User: The target is a bacterial DUF1330 domain-containing protein: MTDLPVHVVANFTVQDAAKYREYEKGFFPILKKHGGEFITFDDSSVTFEGAAPPEGRIVLLKFPSQQAATAWYDDPDYQALSEHRRAGTTLNFLTMVHSIAPRN

The starting nanobody, numbered sequentially along its chain, is: QLQLQESGPGLVKPSETLSLTCTVSGGSVDDWEYLWGWIRQPPGKGLEWIGHIWVALKPKYNPSLENRVTISVDTSKNQFSLKLSSVTAADTAVYYCARWYVHTLDIDHRGQGTLVTVSS

Folding the sequences together gives this model.
Amino acid sequence: MTDLPVHVVANFTVQDAAKYREYEKGFFPILKKHGGEFITFDDSSVTFEGAAPPEGRIVLLKFPSQQAATAWYDDPDYQALSEHRRAGTTLNFLTMVHSIAPRN
Amino acid sequence: QLQLQESGPGLVKPSETLSLTCTVSGGSVDDWEYLWGWIRQPPGKGLEWIGHIWVALKPKYNPSLENRVTISVDTSKNQFSLKLSSVTAADTAVYYCARWYVHTLDIDHRGQGTLVTVSS
């Protein structure tokens, strides 16, 4: 269980691009420090149905475990970096999603 | 308006290192939406992809060149560069810096190109 990968999904709108760019500039070194994998981002997602479609940017990450994702989020360097994101975006969610355990 | 401008020596001696810089204006080399890199066209031949880099992370290179090529980014100058070591006459080509859209890997924009000749 502790070795199952997890995904992290974020959805937010960029309100101040200059502030948000400071988050982008520092993002990847901290992600790599915690074994995180950048899966994708999308600014033009297509919603097939639902009353509350995502707005703005979607980011999808993968971590080797729940412990790795939690360590990433709790890293003081990531939290300091995240102040740029908080100042420059309206965040809908930043959410960890658990994996289904492999069968057999 | 986005502009890409190649710069560097047009003549390189065999066995030395070819070095080019691309200066970006009207865009940012650390924008997540784009990859930045190099293509070349040897005389009388088609375009050949050299490599590209995304957000100053580890570059991806054409396997035929990967042991001789380095692409790097200087975000403070909004520039990226190409170094190709141990050149031979086969490396004579017009070199273009370019921008790819990350979601499709289509070339979005490229520079005017600069001829680099490898000759004694």

Advisor: All structures and outcomes here are computed predictions of the binding interface, not measurements.

User: I'm tempted to skip the binder mutations Asp30 to Trp and Leu57 to Trp. Would I miss a better binder?

Advisor: Yes, the pair is predicted to bind better, so it becomes the template, the design that later steps build on. Asp30 rests against target Lys25, whereas Trp30 also reaches Arg21 and Glu24 and hydrogen-bonds to Arg21's backbone. Binder residue 57 meets target Phe28 either way. The broad ring at 30 may explain the gain, but neither mutation is tested alone.

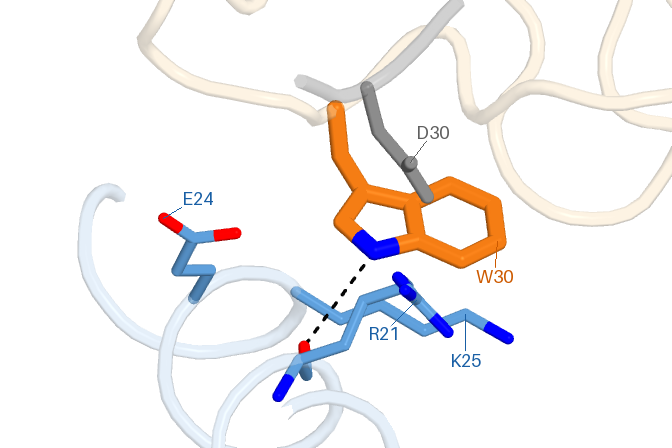
Asp30 to Trp, with the old side chain gray, the new one orange, and target Arg21, Glu24 and Lys25 blue. Dashes in these pictures mark polar contacts in a single prediction; some don't hold up in repeat predictions, and the text doesn't count them.

User: True or false: with Asp31 to Asn and Trp32 to Asn, binding falls below the template's.

Advisor: True, predicted binding is far worse, and no reliable pose emerges. Neutralizing Asp31 should ease repulsion from target Glu24, but Trp32 lies against a hydrophobic target patch of Phe27, Phe28, Phe38, Phe41 and Val59. Small, polar Asn probably covers it poorly.

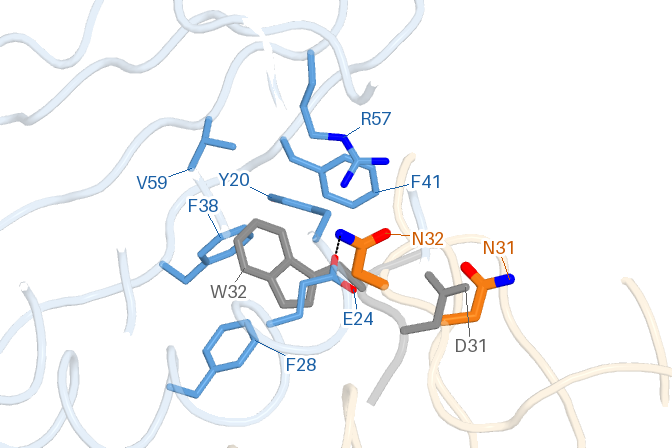
Trp32 to Asn and Asp31 to Asn, with target Glu24, Phe28, Phe38 and Phe41.

User: Do Trp30 to Tyr and Trp32 to Leu make the binder stick better?

Advisor: No, modelled binding is worse. Tyr30 loses target Arg21 and hydrogen-bonds to the backbone of Lys25 instead, while Leu32 no longer reaches target Phe27 or Val59. Both smaller side chains seem to cover less surface.

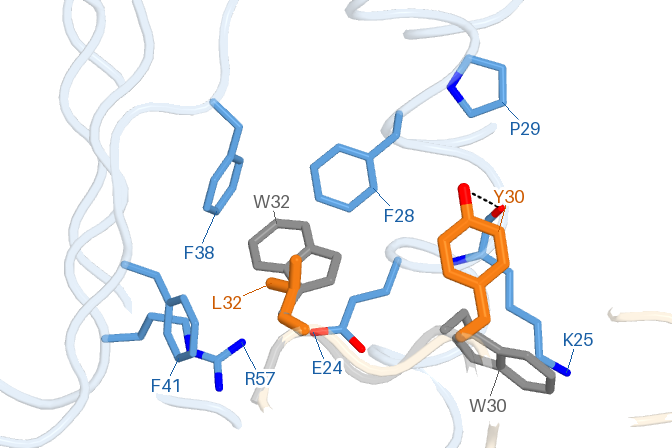
Trp32 to Leu and Trp30 to Tyr, with target Glu24, Lys25, Phe28 and Phe38.

User: If we introduce Trp54 to Val and Trp57 to Val, should we expect improvement?

Advisor: No, expect a large decline, with no dependable placement on the target. Both tryptophans touch target Phe28, and Trp54 also meets Phe38. Valine is hydrophobic too, but shortening both side chains may leave those rings uncovered.

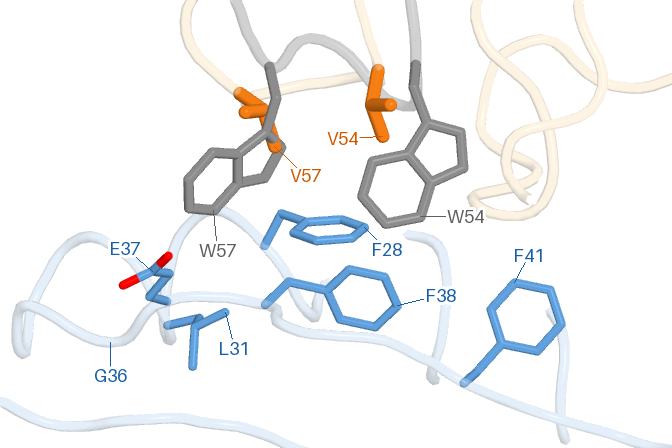
Trp54 to Val and Trp57 to Val, with target Phe28 and Phe38.

User: Would dropping Trp57 to Arg mean missing a better binder?

Advisor: No, predicted binding is about the same, so the template stays. The new Arg leaves target Phe28 and only grazes Phe38 and Ile39, and binder Trp54 also loses Phe28. The large ring at 57 appears dispensable.

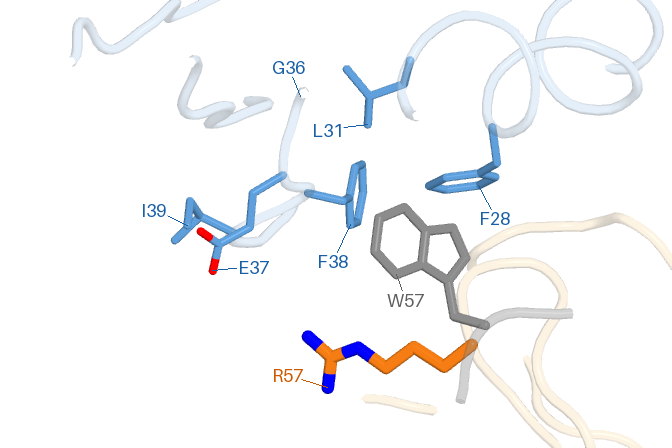
Trp57 to Arg, with target Phe28, Phe38 and Ile39.

User: True or false: Trp57 to Ile weakens binding.

Advisor: False, it is predicted to bind better and becomes the template. Ile keeps the contact with target Phe28, and binder Lys58 now joins it. A compact hydrophobic side chain may let the loop settle more closely against that ring.

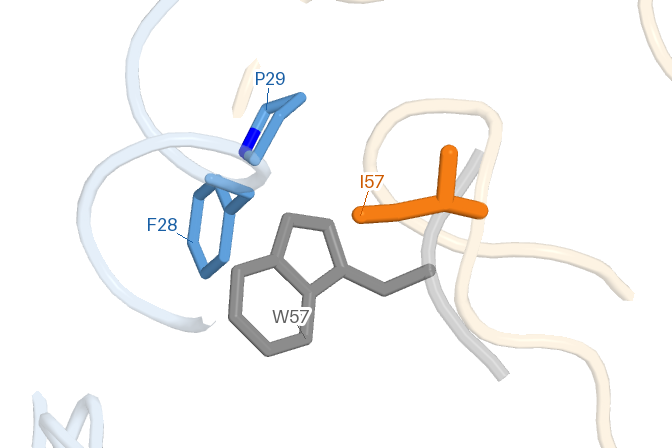
Trp57 to Ile, the old binder laid onto the new pose, with target Phe28 and Pro29.

User: In your view, do Trp30 to Tyr and Trp54 to Met strengthen binding?

Advisor: No, computed binding is far worse. Tyr30 keeps only target Lys25, giving up Glu24, Arg21 and the backbone hydrogen bond. Met54 finds no stable contact where Trp met target Phe28 and Phe38. Either loss could matter.

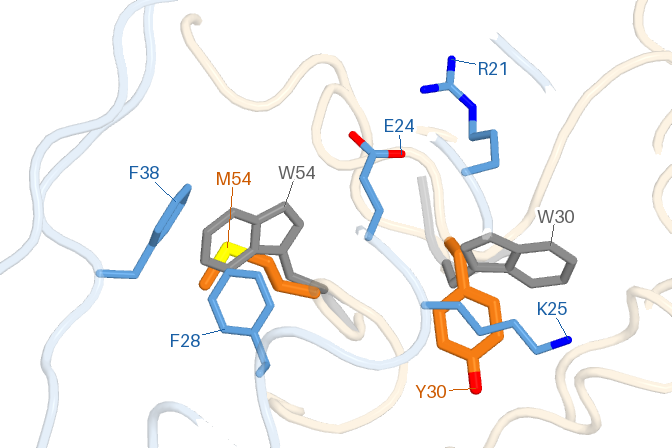
Trp30 to Tyr and Trp54 to Met, with target Arg21, Lys25, Phe28 and Phe38.

User: Should we expect a gain from Asp31 to Asn with Ile57 to Val?

Advisor: No, expect a decline. Asn31 still touches target Arg21 but cannot keep Asp's salt bridge, and binder Trp30 loses its hydrogen bond there. The shorter Val57 hardly reaches target Phe28. A new salt bridge from binder Glu33 to target Arg57 apparently does not compensate.

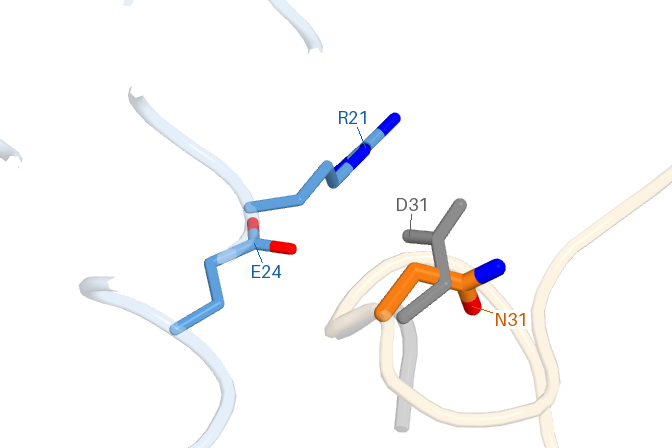
Asp31 to Asn, with target Arg21 and Glu24.

User: I'm tempted to skip the step combining Ser28 to Gly, Asp31 to Thr and Trp32 to Tyr. Would I miss a better binder?

Advisor: Yes, predicted binding is far better, and all three enter the template. Tyr32 retains target Phe28, Phe38 and Phe41, loses Phe27 and Val59, and adds hydrogen bonds to target Tyr20 and Arg57, plus one from its backbone to Glu24. A hydroxyl-tipped ring seems suited to this aromatic patch with a polar rim.

Thr31 touches target Arg21 and Glu24, shedding both Asp's salt bridge and its repulsion. Binder Glu33 pairs with target Arg57, though it now sits near the like-charged Glu24. Binder residue 28 only brushes target Arg21 either way, and binder Trp54 and Ile57 leave target Phe28. No single mutation can take the credit.

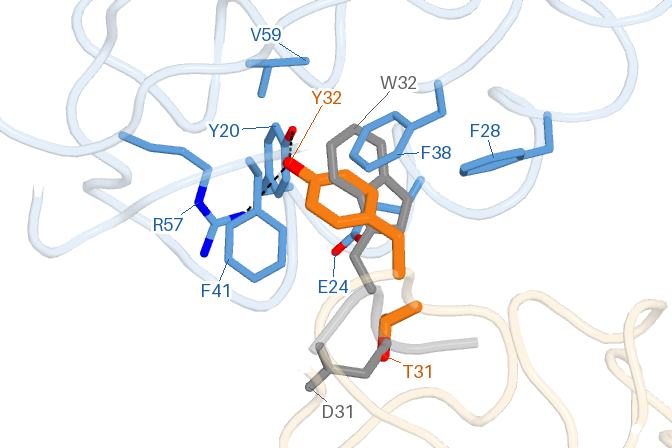
Trp32 to Tyr and Asp31 to Thr, with target Tyr20, Glu24, Phe38 and Arg57.

User: True or false: Trp30 to Pro with Glu33 to Gln binds less well than the template.

Advisor: True, far less well in the prediction, which yields no trustworthy pose. Pro lacks the broad ring and hydrogen-bond donor that Trp30 offers target Arg21, and neutral Gln cannot form Glu33's salt bridge with target Arg57.

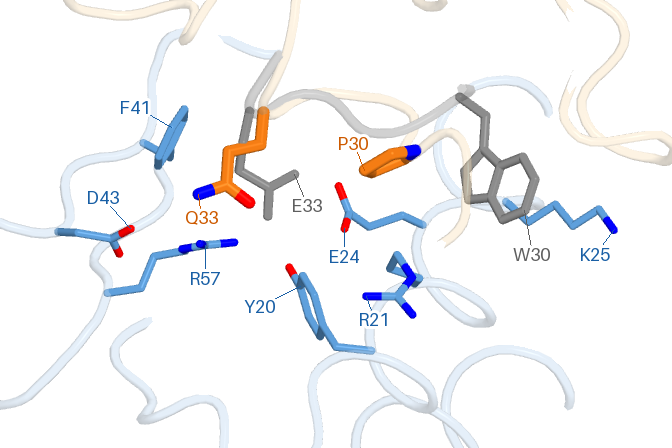
Glu33 to Gln and Trp30 to Pro, laid onto the earlier design's pose, with target Arg21, Lys25 and Arg57.

User: Does Thr31 to Val make the binder stick better?

Advisor: No, predicted binding stays roughly level, and Thr remains. The similarly shaped Val touches the same target residues, Arg21 and Glu24, suggesting that Thr's hydroxyl adds little.

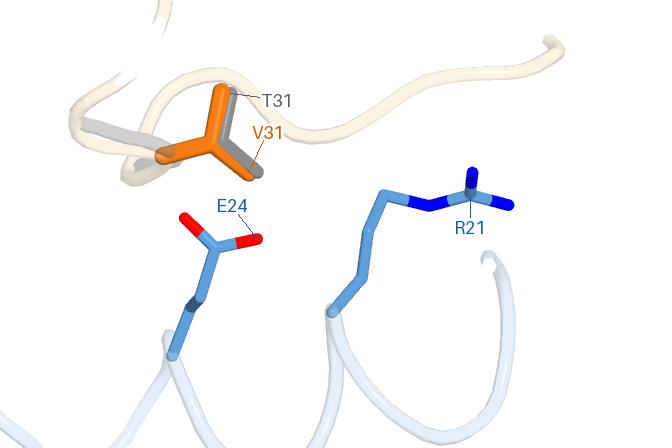
Thr31 to Val, with target Arg21 and Glu24.

User: If we introduce Glu33 to Ile, Trp54 to Phe and Val102 to Trp, should binding improve?

Advisor: No, expect a large decline. Ile removes the charge facing target Arg57, Phe offers target Phe38 a smaller ring, and Trp may crowd the spot where Val102 meets target Phe41. The pose is uncertain, so these are inferences from the template.

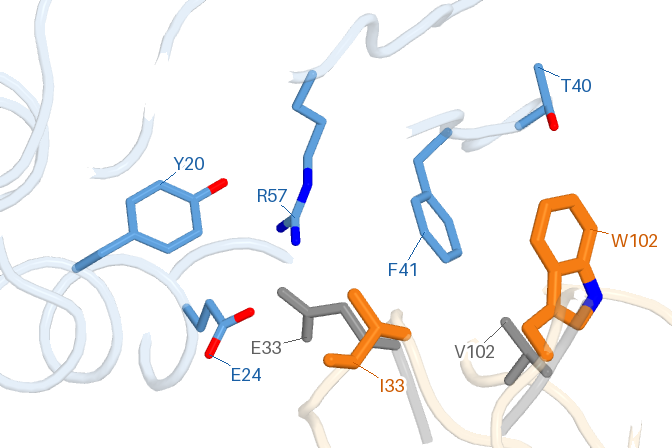
Glu33 to Ile and Val102 to Trp, with target Phe41 and Arg57.

User: Would I lose a better binder by dropping the combination of Trp30 to Glu, Glu33 to Asp and Val55 to Phe?

Advisor: No, drop it; predicted binding falls sharply, without a convincing pose. Glu30 would put negative charge near target Glu24, the shorter Asp33 may miss target Arg57, and Phe55 may be too bulky where Val meets target Phe28.

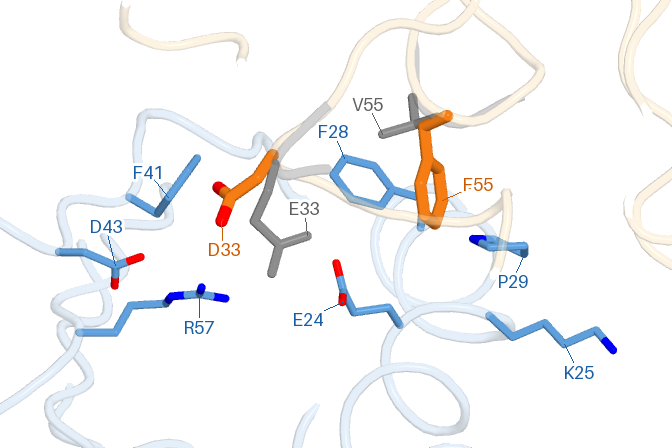
Glu33 to Asp and Val55 to Phe, laid onto the earlier design's pose, with target Phe28, Phe41 and Arg57.

User: True or false: Gly28 to Glu weakens binding.

Advisor: True, modelled binding is far worse. Gly scarcely meets target Arg21, while Glu lies against it and forms a salt bridge, so the contacts do not explain the result. The loop might need glycine's backbone freedom.

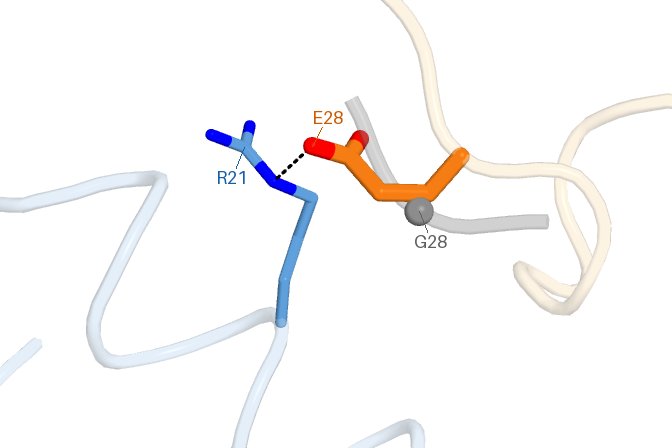
Gly28 to Glu, with target Arg21.

User: Do Gly26 to Ser, Tyr32 to Trp and Val55 to Leu tighten binding?

Advisor: No, it is predicted to be far worse. Trp32 still meets the target's aromatic patch but loses the hydrogen bonds to Tyr20, Glu24 and Arg57. Ser26 loses Gly's faint contact with target Arg21, and Leu55 adds target Phe38 to Phe28. This fits a role for Tyr32's polar contacts without isolating it.

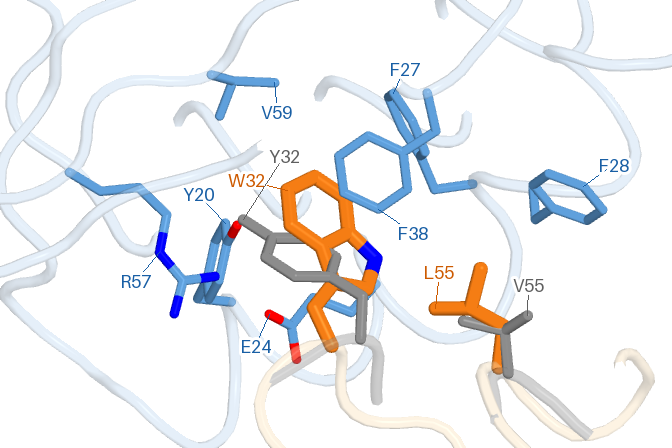
Tyr32 to Trp and Val55 to Leu, with target Tyr20, Phe28, Phe38 and Arg57.

User: Should we expect improvement from Trp30 to Asp, Tyr32 to Phe and Glu33 to Tyr?

Advisor: No, expect a steep decline and no well-defined pose. This step removes the ring lying along the target's helix, the hydroxyl near target Tyr20 and the charge paired with target Arg57. Their separate costs are unknown.

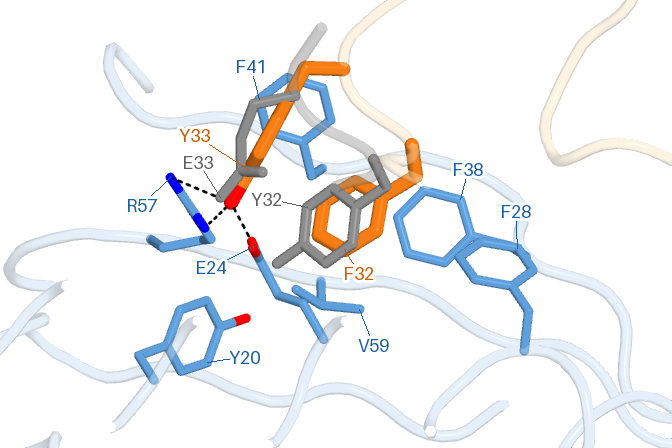
Tyr32 to Phe and Glu33 to Tyr, with target Tyr20, Phe41 and Arg57.

User: I'm inclined to drop Tyr101 to Gln. Would I miss a gain?

Advisor: No, predicted binding declines. Tyr101 only skims target Phe41 and Asp43, and Gln makes no lasting contact. So small a change explains little; the ring may help shape the binder's own loop.

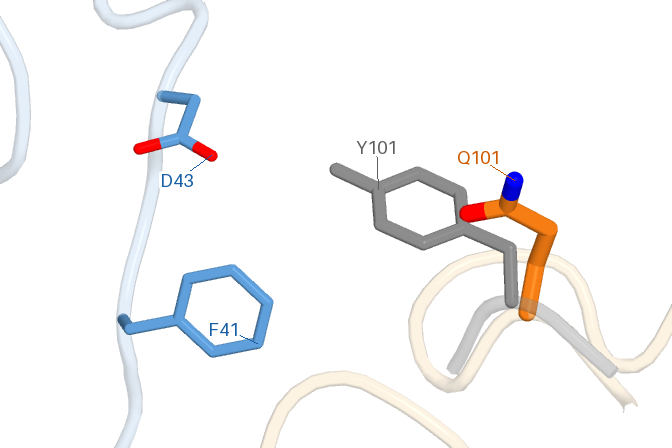
Tyr101 to Gln, with target Phe41 and Asp43.

User: True or false: Trp30 to Asp, Glu33 to Asn and His103 to Arg together weaken binding.

Advisor: True, computed binding is far worse, and the binder cannot be placed reliably. The mutations remove Trp30's ring and Glu33's charge, and the longer Arg may not reproduce His103's hydrogen bond to the backbone of target Phe41.

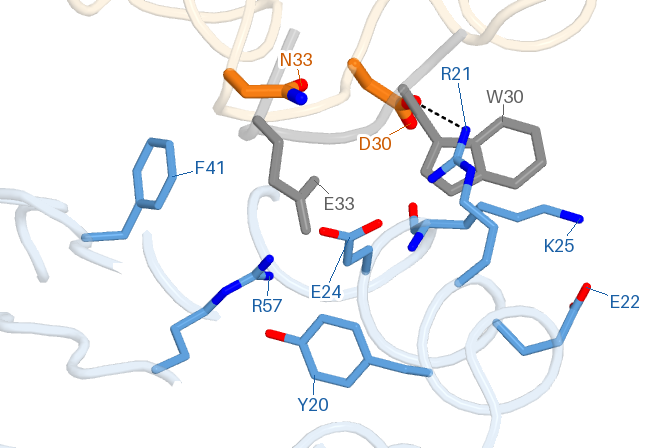
Trp30 to Asp and Glu33 to Asn, with target Arg21, Glu24, Lys25 and Arg57.

User: Which design comes out best, and what does this target want?

Advisor: The best carries Ser28 to Gly, Asp30 to Trp, Asp31 to Thr, Trp32 to Tyr and Leu57 to Ile. It is predicted to bind far better than the start, with a confidently modelled interface: QLQLQESGPGLVKPSETLSLTCTVSGGGVWTYEYLWGWIRQPPGKGLEWIGHIWVAIKPKYNPSLENRVTISVDTSKNQFSLKLSSVTAADTAVYYCARWYVHTLDIDHRGQGTLVTVSS

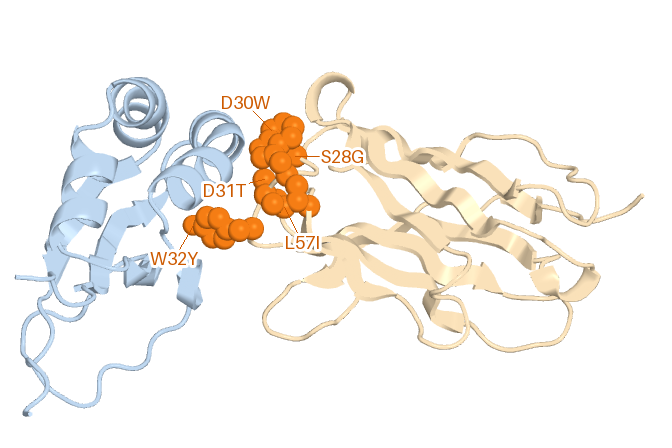
The final complex, target pale blue and binder pale orange, with side chains that differ from the start as orange spheres.

The predictions favor an interface led by CDR1: Trp30 along the target's helix at Arg21, Glu24 and Lys25; Tyr32 against the target's phenylalanines, hydrogen-bonding to Tyr20 and Arg57; and Glu33 paired with target Arg57. Small, neutral Thr or Val suits binder position 31.

Around that core, they favor retaining binder Trp54 on target Phe38, Val55 on Phe28, and Val102 and His103 on Phe41, though this evidence comes from combined mutations. Binder Gly28, Ile57 and Tyr101 are worth keeping despite little direct contact. The predictions argue against Glu at 28, even with its salt bridge, and against combinations that shrink Trp30 or Trp54, remove the ring or hydroxyl at 32, or neutralize Glu33.